Antibody mutations against nucleoid-associated protein RP866

The target is nucleoid-associated protein RP866 from Rickettsia prowazekii: MVNFNQFLKQAQSMQKKMQEAQEQMANTRYTGKAGGMLVEIIITGKGEVEKISIDESLLKTEEKEMLEDLIKVAFNDAKQKCDEDSQNSLSGALNGMSLPPGFKIPF

The starting antibody Fv, numbered sequentially along each chain: VH: QVQLVQSGAEVKKPGSSVKVSCKASGGSFTYTYYHWVRQAPGQGLEWMGGILLIKDTADYNQRFKGRVTITADESTSTAYMELSSLRSEDTAVYYCAREPDYYDVVDAILYWGQGTLVTVSS VL: DIVMTQTPLSLSVTPGQPASISCRSSQSLLSDGLLTRLHWYLQKPGQSPQLLIYFASNRASGVPDRFSGSGSGTDFTLKISRVEAEDVGVYYCMQELQRPSTFGQGTKLEIK

Backbone model:
């Protein structure tokens, strides 16, 4: 049987490493782009939009549908980069942790 | 399947002009940036300018001091570069090139034409 | 204009050996969007340039994983882990932060 005190130390260590990874992510920014330089979106690791840049040529009635497409593409590009980095950062934070058989990671 | 096919080689006299065409197929013509880059014999690459059709104006390298005119024709999906007041130093291969389509996350020159040799000689 | 300086200008490599090319810019290539606007191109003999690396470290589609880019700010490196005969040609770094875009002088890679 796994020692309960050993389990608590491991859980506390994992919680601290995950909090540190989350704080690191919150300070990281991810840039998504569409149409070369036509649309650019910056988000934080928390998923908050920090900046939206739209080229003036898209500020015409006839370009409305294209602008909407480009915003979607740029945001999804930033989100994909953020998601990939979040997986790598979380993976690194969990690396080296030793969990007893059958225990689940608490949040 | 983006392809850029340029007009053929030209021999020009000093003081004349040359207009190189670049026919694009595949992808979006209106929302994609087209570059013009030249390479003198045995020399490196030199950016001349470019155009993004949705915008009203082209961008130019000021080293050419108004000798370059870059235009595009949406109806034929063809970009043009005209270099006036030709000098022997303008002898080079002229490339058109473009960035990926607007939905692609790659943001760098990706597709290059085959190049057009322009020879300026007396 | 941003000056791009490559070293060495010529490189002769035995097949299977690594190669490394340096590129330095006269100012930082980090944009307001936090992207490093530095690209690498290869021009094989008699061909148009082809994209190898974009944004300093991303391999373009179809580029073998023996090619890698690194660096930030003003100092950049292209590495080839094992040079093959098909890698001969001239390598250029290019900045796209400011117009006019500028290229390094080129590094000619030859096989010993």
């Amino acid at each position: 049987m796994v020692n309960f005190n050993q389990f608590l130390k491991q859980a506390q260590s994992m919680q601290k490493k995950m909090q540190e990874a989350q704080e690191q992510m919150a300070n990281t920014r991810y840039t998504g782009k569409a149409g070369g330089m036509l649309v650019e979106i910056i988000i934080t690791g928390k998923g908050e939009v920090e900046k939206i840049s739209i080229d003036e040529s898209l500020l015409k009635t006839e370009e409305k549908e294209m602008l909407e497409d480009l915003i979607k593409v740029a945001f999804n590009d930033a989100k994909q980069k953020c998601d990939e980095d979040s997986q790598n950062s979380l993976s690194g934070a969990l690396n080296g942790m030793s969990l007893p058989p059958g225990f689940k990671i608490p949040f | 399947q983006v392809q850029l096919v340029q007009s053929g080689a030209e021999v020009k006299k000093p003081g004349s002009s040359v207009k190189v065409s670049c026919k694009a197929s595949g992808g979006s013509f209106t929302y994609t940036y087209y570059h013009w880059v030249r390479q003198a014999p045995g020399q490196g690459l030199e950016w001349m300018g470019g155009i993004l059709l949705i915008k009203d104006t082209a961008d130019y390298n000021q080293r050419f001091k108004g000798r370059v005119t870059i235009t595009a024709d949406e109806s034929t999906s063809t970009a043009y570069m005209e270099l006036s007041s030709l000098r022997s130093e303008d002898t080079a291969v002229y490339y058109c090139a473009r960035e990926p389509d607007y939905y692609d996350v790659v943001d760098a020159i990706l597709y290059w034409g085959q190049g057009t040799l322009v020879t300026v000689s007396s | 204009d941003i000056v791009m300086t490559q070293t060495p200008l010529s490189l002769s490599v035995t097949p299977g050996q690594p190669a490394s090319i340096s590129c330095r810019s006269s100012q930082s290539l980090l944009s307001d969007g936090l992207l490093t606007r530095l690209h690498w191109y290869l021009q094989k003999p008699g061909q148009s340039p082809q994209l190898l690396i974009y944004f300093a470290s991303n391999r373009a589609s179809g580029v073998p994983d023996r090619f890698s880019g690194s660096g930030s700010g003003t100092d950049f490196t292209l590495k080839i882990s094992r040079v093959e005969a098909e890698d001969v040609g001239v390598y250029y770094c290019m900045q796209e932060l400011q117009r006019p875009s500028t290229f390094g002088q080129g590094t000619k890679l030859e096989i010993k």

All structures and outcomes here are computed predictions, and none is a laboratory measurement.

Design 1. Problem: Heavy-chain Tyr31, in CDR-H1, hydrogen-bonds to target Glu63 and rests against target Met66. What does Tyr31→Arg do? Solution: It ranks lower than the start, which remains the reference, the design to beat. The model cannot place the mutant reliably. Arginine could complement the glutamate's charge, but probably replaces the ring's packing poorly.

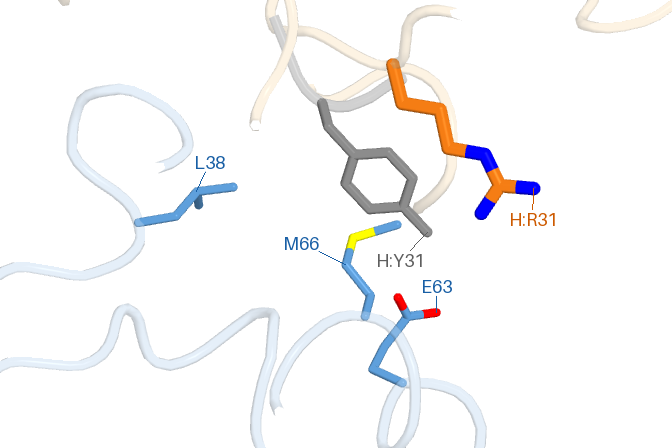
Heavy-chain Tyr31→Arg near target Leu38, Glu63 and Met66, with the old side chain gray, the new one orange and target residues blue. The close-ups each come from a single predicted structure, whose polar contacts are dashed; some don't hold up in repeat predictions, and the text doesn't count them.

Design 2. Problem: Light-chain Leu35, in CDR-L1, lies against the target's strand residues Thr31 and Lys33. Does Leu35→Ile matter? Solution: Predicted binding is weaker. The new geometry is uncertain, though branching closer to the backbone may fit this strand less well.

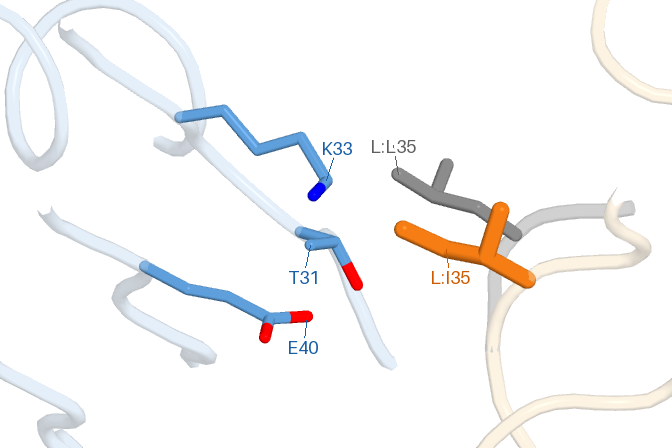
Light-chain Leu35→Ile beside target Thr31, Lys33 and Glu40.

Design 3. Problem: Light-chain Gly33, in CDR-L1, makes a backbone hydrogen bond to target Thr31. How does Gly33→Ser fare? Solution: It ranks about level with the reference and is not kept. Serine preserves that bond and adds one to target Glu40, perhaps gaining little over bonding to water.

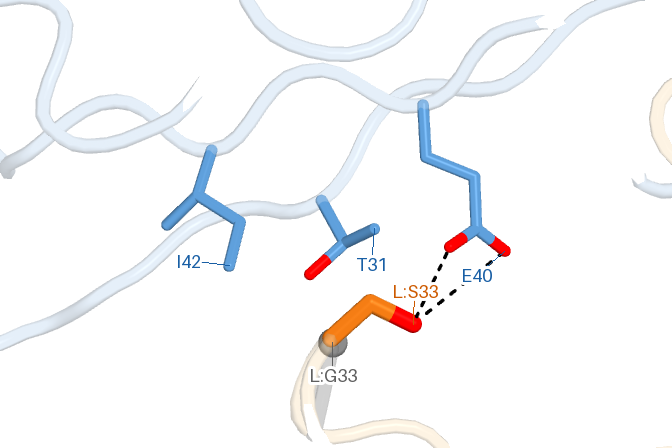
Light-chain Gly33→Ser with target Thr31, Glu40 and Ile42.

Design 4. Problem: Heavy-chain Val105, in CDR-H3, touches Asp77 on a target helix. What follows from Val105→Phe? Solution: The mutation is expected to hurt. No dependable arrangement emerges, so crowding of the helix by the large ring is only a possible explanation.

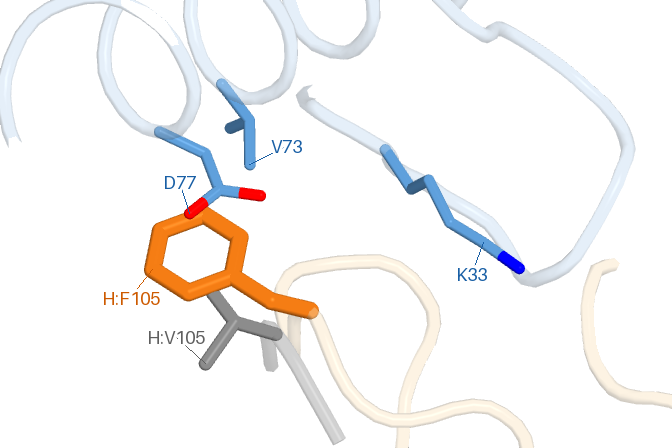
Heavy-chain Val105→Phe near target Lys33, Val73 and Asp77.

Design 5. Problem: Light-chain Asp32, in CDR-L1, only grazes target Ile42 and Lys51. What is the effect of Asp32→Ser? Solution: Predicted affinity is essentially unchanged, and the reference stands. Serine makes no lasting target contact, suggesting that the aspartate contributes little.

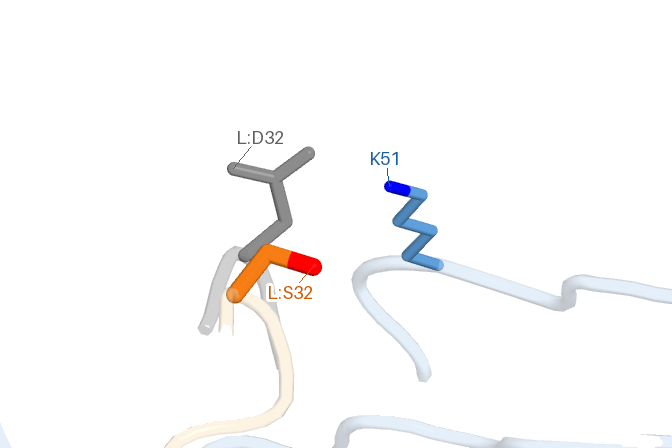
Light-chain Asp32→Ser with target Lys51.

Design 6. Problem: How does heavy-chain Tyr31→Trp, a larger aromatic where tyrosine meets target Glu63 and Met66, compare? Solution: It is inferior by the score, and its contacts cannot be assigned with confidence. Since arginine also ranks lower, the site seems to prefer tyrosine's particular ring size and hydroxyl.

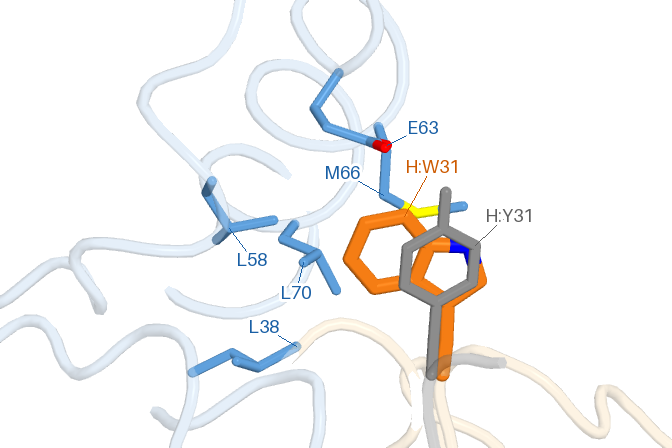
Heavy-chain Tyr31→Trp among target Leu38, Leu58, Glu63, Met66 and Leu70.

Design 7. Problem: Light-chain Gly33 offers only its backbone bond to target Thr31. What happens with Gly33→Phe? Solution: Predicted binding is stronger, and this becomes the reference. The bond survives, while phenylalanine spreads across target Thr31, Glu40, Ile41, Ile42, Lys51, Ile52 and Ser53. Light-chain Leu34 also gains contact with target Ile42. The ring probably helps by burying nonpolar parts of these strands, which serine is too small to cover.

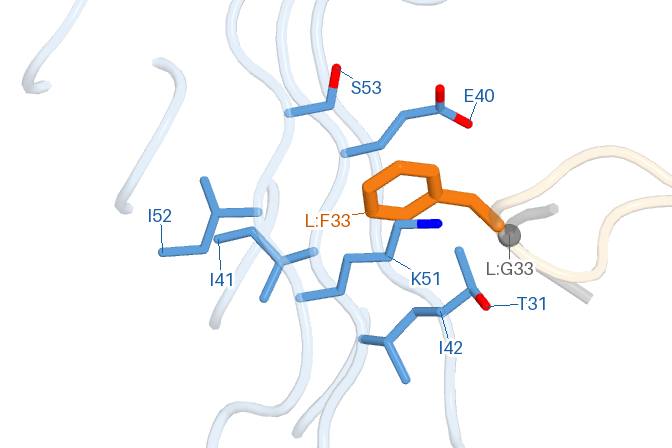
Light-chain Gly33→Phe with target Thr31, Glu40, Ile41, Ile42, Lys51, Ile52 and Ser53.

Design 8. Problem: Heavy-chain Ile54, in CDR-H2, contacts target Ser57 and Glu63, while heavy-chain Asp107, in CDR-H3, meets target Lys33 and Gly36. What does Ile54→His + Asp107→Asn do? Solution: Predicted affinity falls. Histidine hydrogen-bonds to target Ser57 but loses Glu63, and heavy-chain Lys55 gains contact with that serine. Asparagine keeps both neighbors and bonds to the backbone of target Gly36. The added hydrogen bonds do not explain the decline, and this pair alone cannot show which mutation causes it.

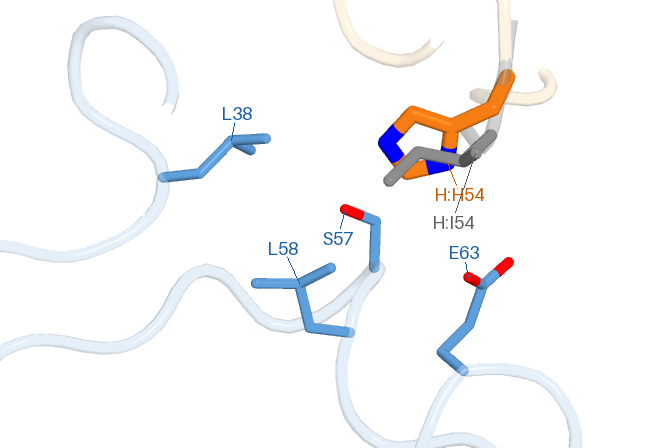
Heavy-chain Ile54→His near target Leu38, Ser57, Leu58 and Glu63.

Design 9. Problem: Where does heavy-chain Ile54→Leu rank, reshaping the side chain that touches target Ser57 and Glu63? Solution: It roughly ties the reference and is set aside. Leucine holds both contacts and also reaches target Leu38 and Leu58, but the extra packing brings no clear predicted benefit.

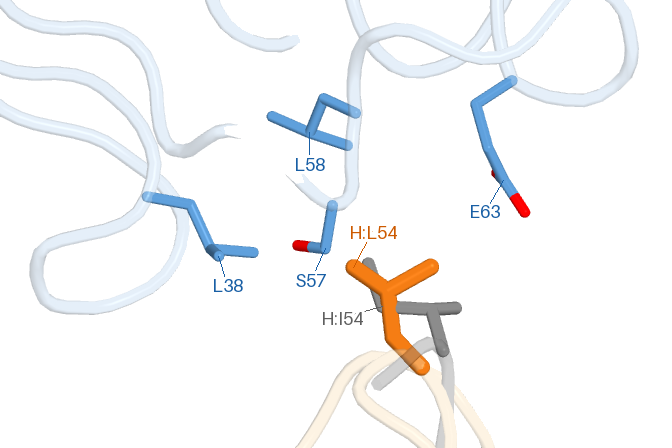
Heavy-chain Ile54→Leu near target Leu38, Ser57, Leu58 and Glu63.

Design 10. Problem: In the reference, heavy-chain Val105 touches target Asp77 and has a backbone hydrogen bond to target Lys33. What about Val105→Pro? Solution: Predicted binding holds steady, so valine stays. Proline retains the bond but loses the aspartate contact, which therefore appears dispensable.

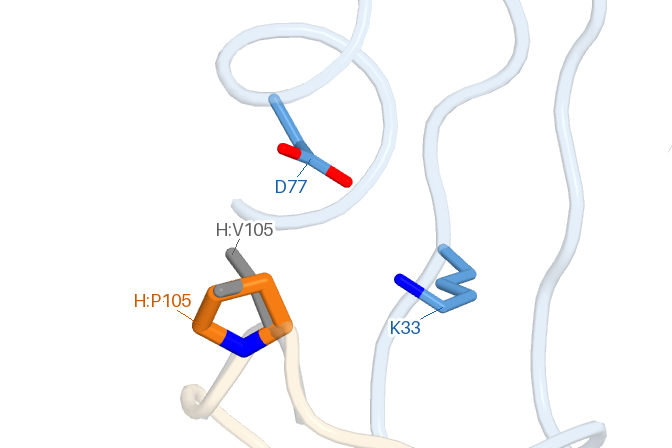
Heavy-chain Val105→Pro with target Lys33 and Asp77.

Design 11. Problem: Heavy-chain Tyr102, in CDR-H3, bonds backbone to backbone with target Gly35 and leans on target Met66 and Leu70. How does Tyr102→Ser fare? Solution: The ranking hardly moves, and tyrosine is retained. Serine keeps only the backbone bond. Neighboring heavy-chain Tyr103 now touches target Met66 and Asp69, hydrogen-bonding to the latter, which may compensate for the missing ring.

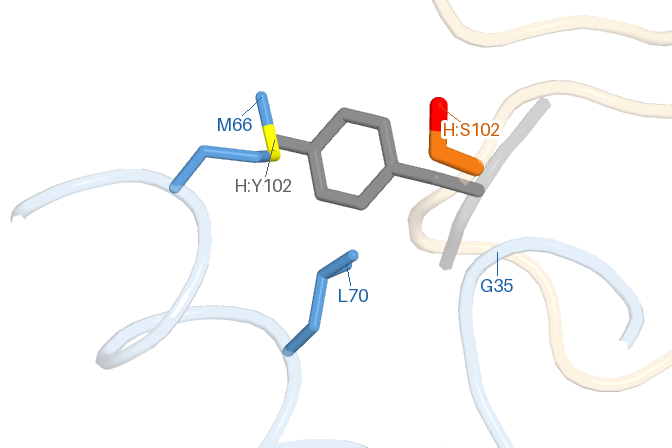
Heavy-chain Tyr102→Ser with target Gly35, Met66 and Leu70.

Design 12. Problem: What does heavy-chain Ile54→His do alone, where isoleucine meets target Ser57 and Glu63? Solution: It ranks lower. Histidine again bonds to target Ser57 and loses Glu63, while heavy-chain Lys55 gains packing against target Asp55. Because leucine is tolerated, an aliphatic side chain seems to suit this spot better than a polar ring.

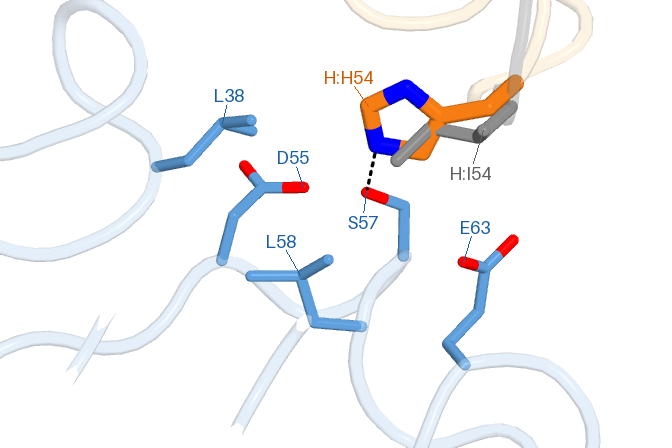
Heavy-chain Ile54→His among target Leu38, Asp55, Ser57, Leu58 and Glu63.

Design 13. Problem: Heavy-chain Asp107 adjoins target Lys33 and Gly36, and light-chain Phe33 covers the target strands around Glu40 and Ile42. What comes of heavy-chain Asp107→His + light-chain Phe33→Glu? Solution: Predicted affinity falls sharply, and the model settles on no trustworthy complex. Losing the ring, putting an acid near target Glu40 and removing one beside target Lys33 could all contribute, but their effects cannot be separated.

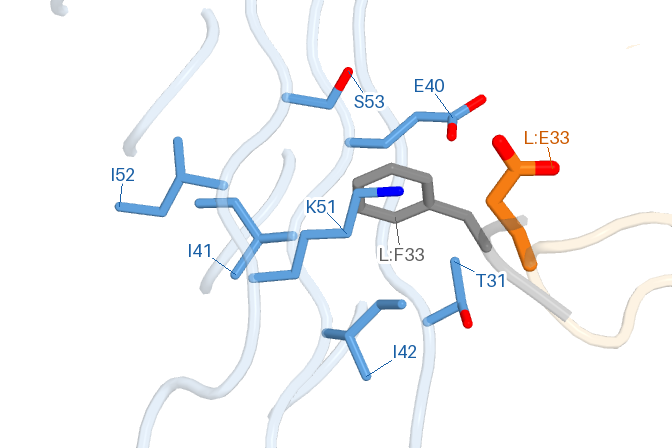
Light-chain Phe33→Glu with target Thr31, Glu40, Ile41, Ile42, Lys51, Ile52 and Ser53.

Design 14. Problem: Light-chain Asp32 now has a backbone hydrogen bond to target Lys51. Does Asp32→Asn change anything? Solution: The design is comparable by the score and is not adopted. The bond persists, and, as with serine, losing the charge seems unimportant.

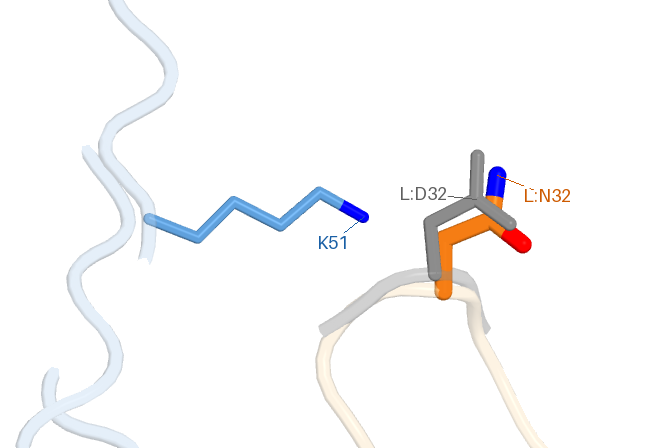
Light-chain Asp32→Asn with target Lys51.

Design 15. Problem: Heavy-chain Thr30, in CDR-H1, has no consistent target partner, while heavy-chain Ile54 touches target Ser57 and Glu63. How does Thr30→Arg + Ile54→Leu compare? Solution: The pair ranks higher, and both mutations enter the reference. Arginine forms a salt bridge with target Glu63, despite the like charge of target Lys60 nearby. Leucine again adds target Leu38 and Leu58. Since leucine alone is neutral, arginine probably supplies the gain, although it may need leucine alongside it.

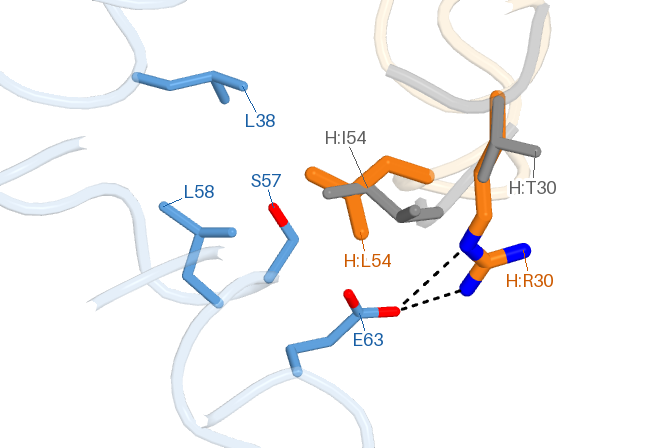
Heavy-chain Thr30→Arg + Ile54→Leu with target Leu38, Ser57, Leu58 and Glu63.

Design 16. Problem: Heavy-chain Ala108, in CDR-H3, makes no sustained contact with the target. What does Ala108→Gly do? Solution: Predicted affinity rises, and the mutation is kept. Glycine has no regular partner either, but heavy-chain Asp104 and Val106 gain backbone hydrogen bonds to target Lys33, replacing the one from heavy-chain Val105. Heavy-chain Asp107 loses contact with target Gly36. Glycine's flexibility may let the loop settle better around the lysine.

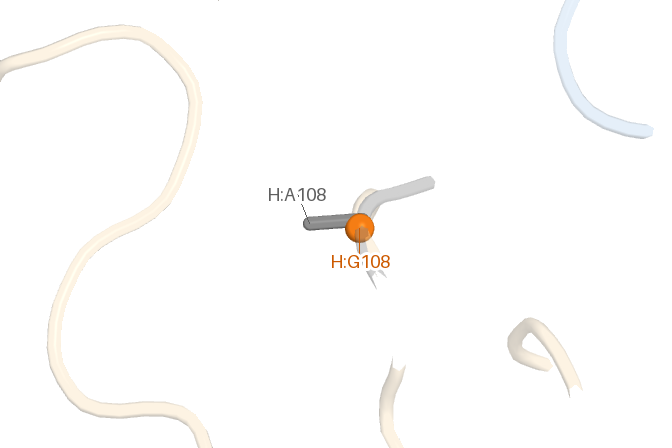
Heavy-chain Ala108→Gly, with no target residue close enough to draw.

The best design overall carries light-chain Gly33→Phe and heavy-chain Thr30→Arg + Ile54→Leu + Ala108→Gly, and ranks far higher than the start: VH: QVQLVQSGAEVKKPGSSVKVSCKASGGSFRYTYYHWVRQAPGQGLEWMGGILLLKDTADYNQRFKGRVTITADESTSTAYMELSSLRSEDTAVYYCAREPDYYDVVDGILYWGQGTLVTVSS VL: DIVMTQTPLSLSVTPGQPASISCRSSQSLLSDFLLTRLHWYLQKPGQSPQLLIYFASNRASGVPDRFSGSGSGTDFTLKISRVEAEDVGVYYCMQELQRPSTFGQGTKLEIK

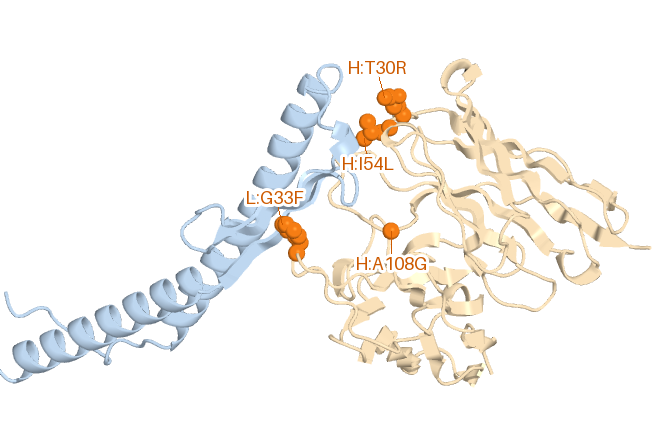
The whole final complex, with the target pale blue, the binder pale orange and side chains that differ from the start as orange spheres.

What does this target want from a binder? On its strands, the predictions favor phenylalanine at light-chain position 33 to cover the surface around target Ile42, and leucine at light-chain position 35. Around target Glu63, they favor a heavy-chain trio: Arg30 for a salt bridge, Tyr31 for a hydrogen bond and packing, and an aliphatic residue at position 54. Target Lys33 is best served by CDR-H3 backbone bonds, apparently helped by heavy-chain Gly108. The final model also pairs heavy-chain Asp107 with that lysine and heavy-chain Lys55 with target Asp55, though neither salt bridge is tested alone.

The predictions tolerate serine or asparagine at light-chain position 32, serine at heavy-chain 102 and proline at heavy-chain 105. They disfavor heavy-chain Arg31, Trp31, His54 and Phe105, light-chain Ile35, and especially heavy-chain His107 combined with light-chain Glu33.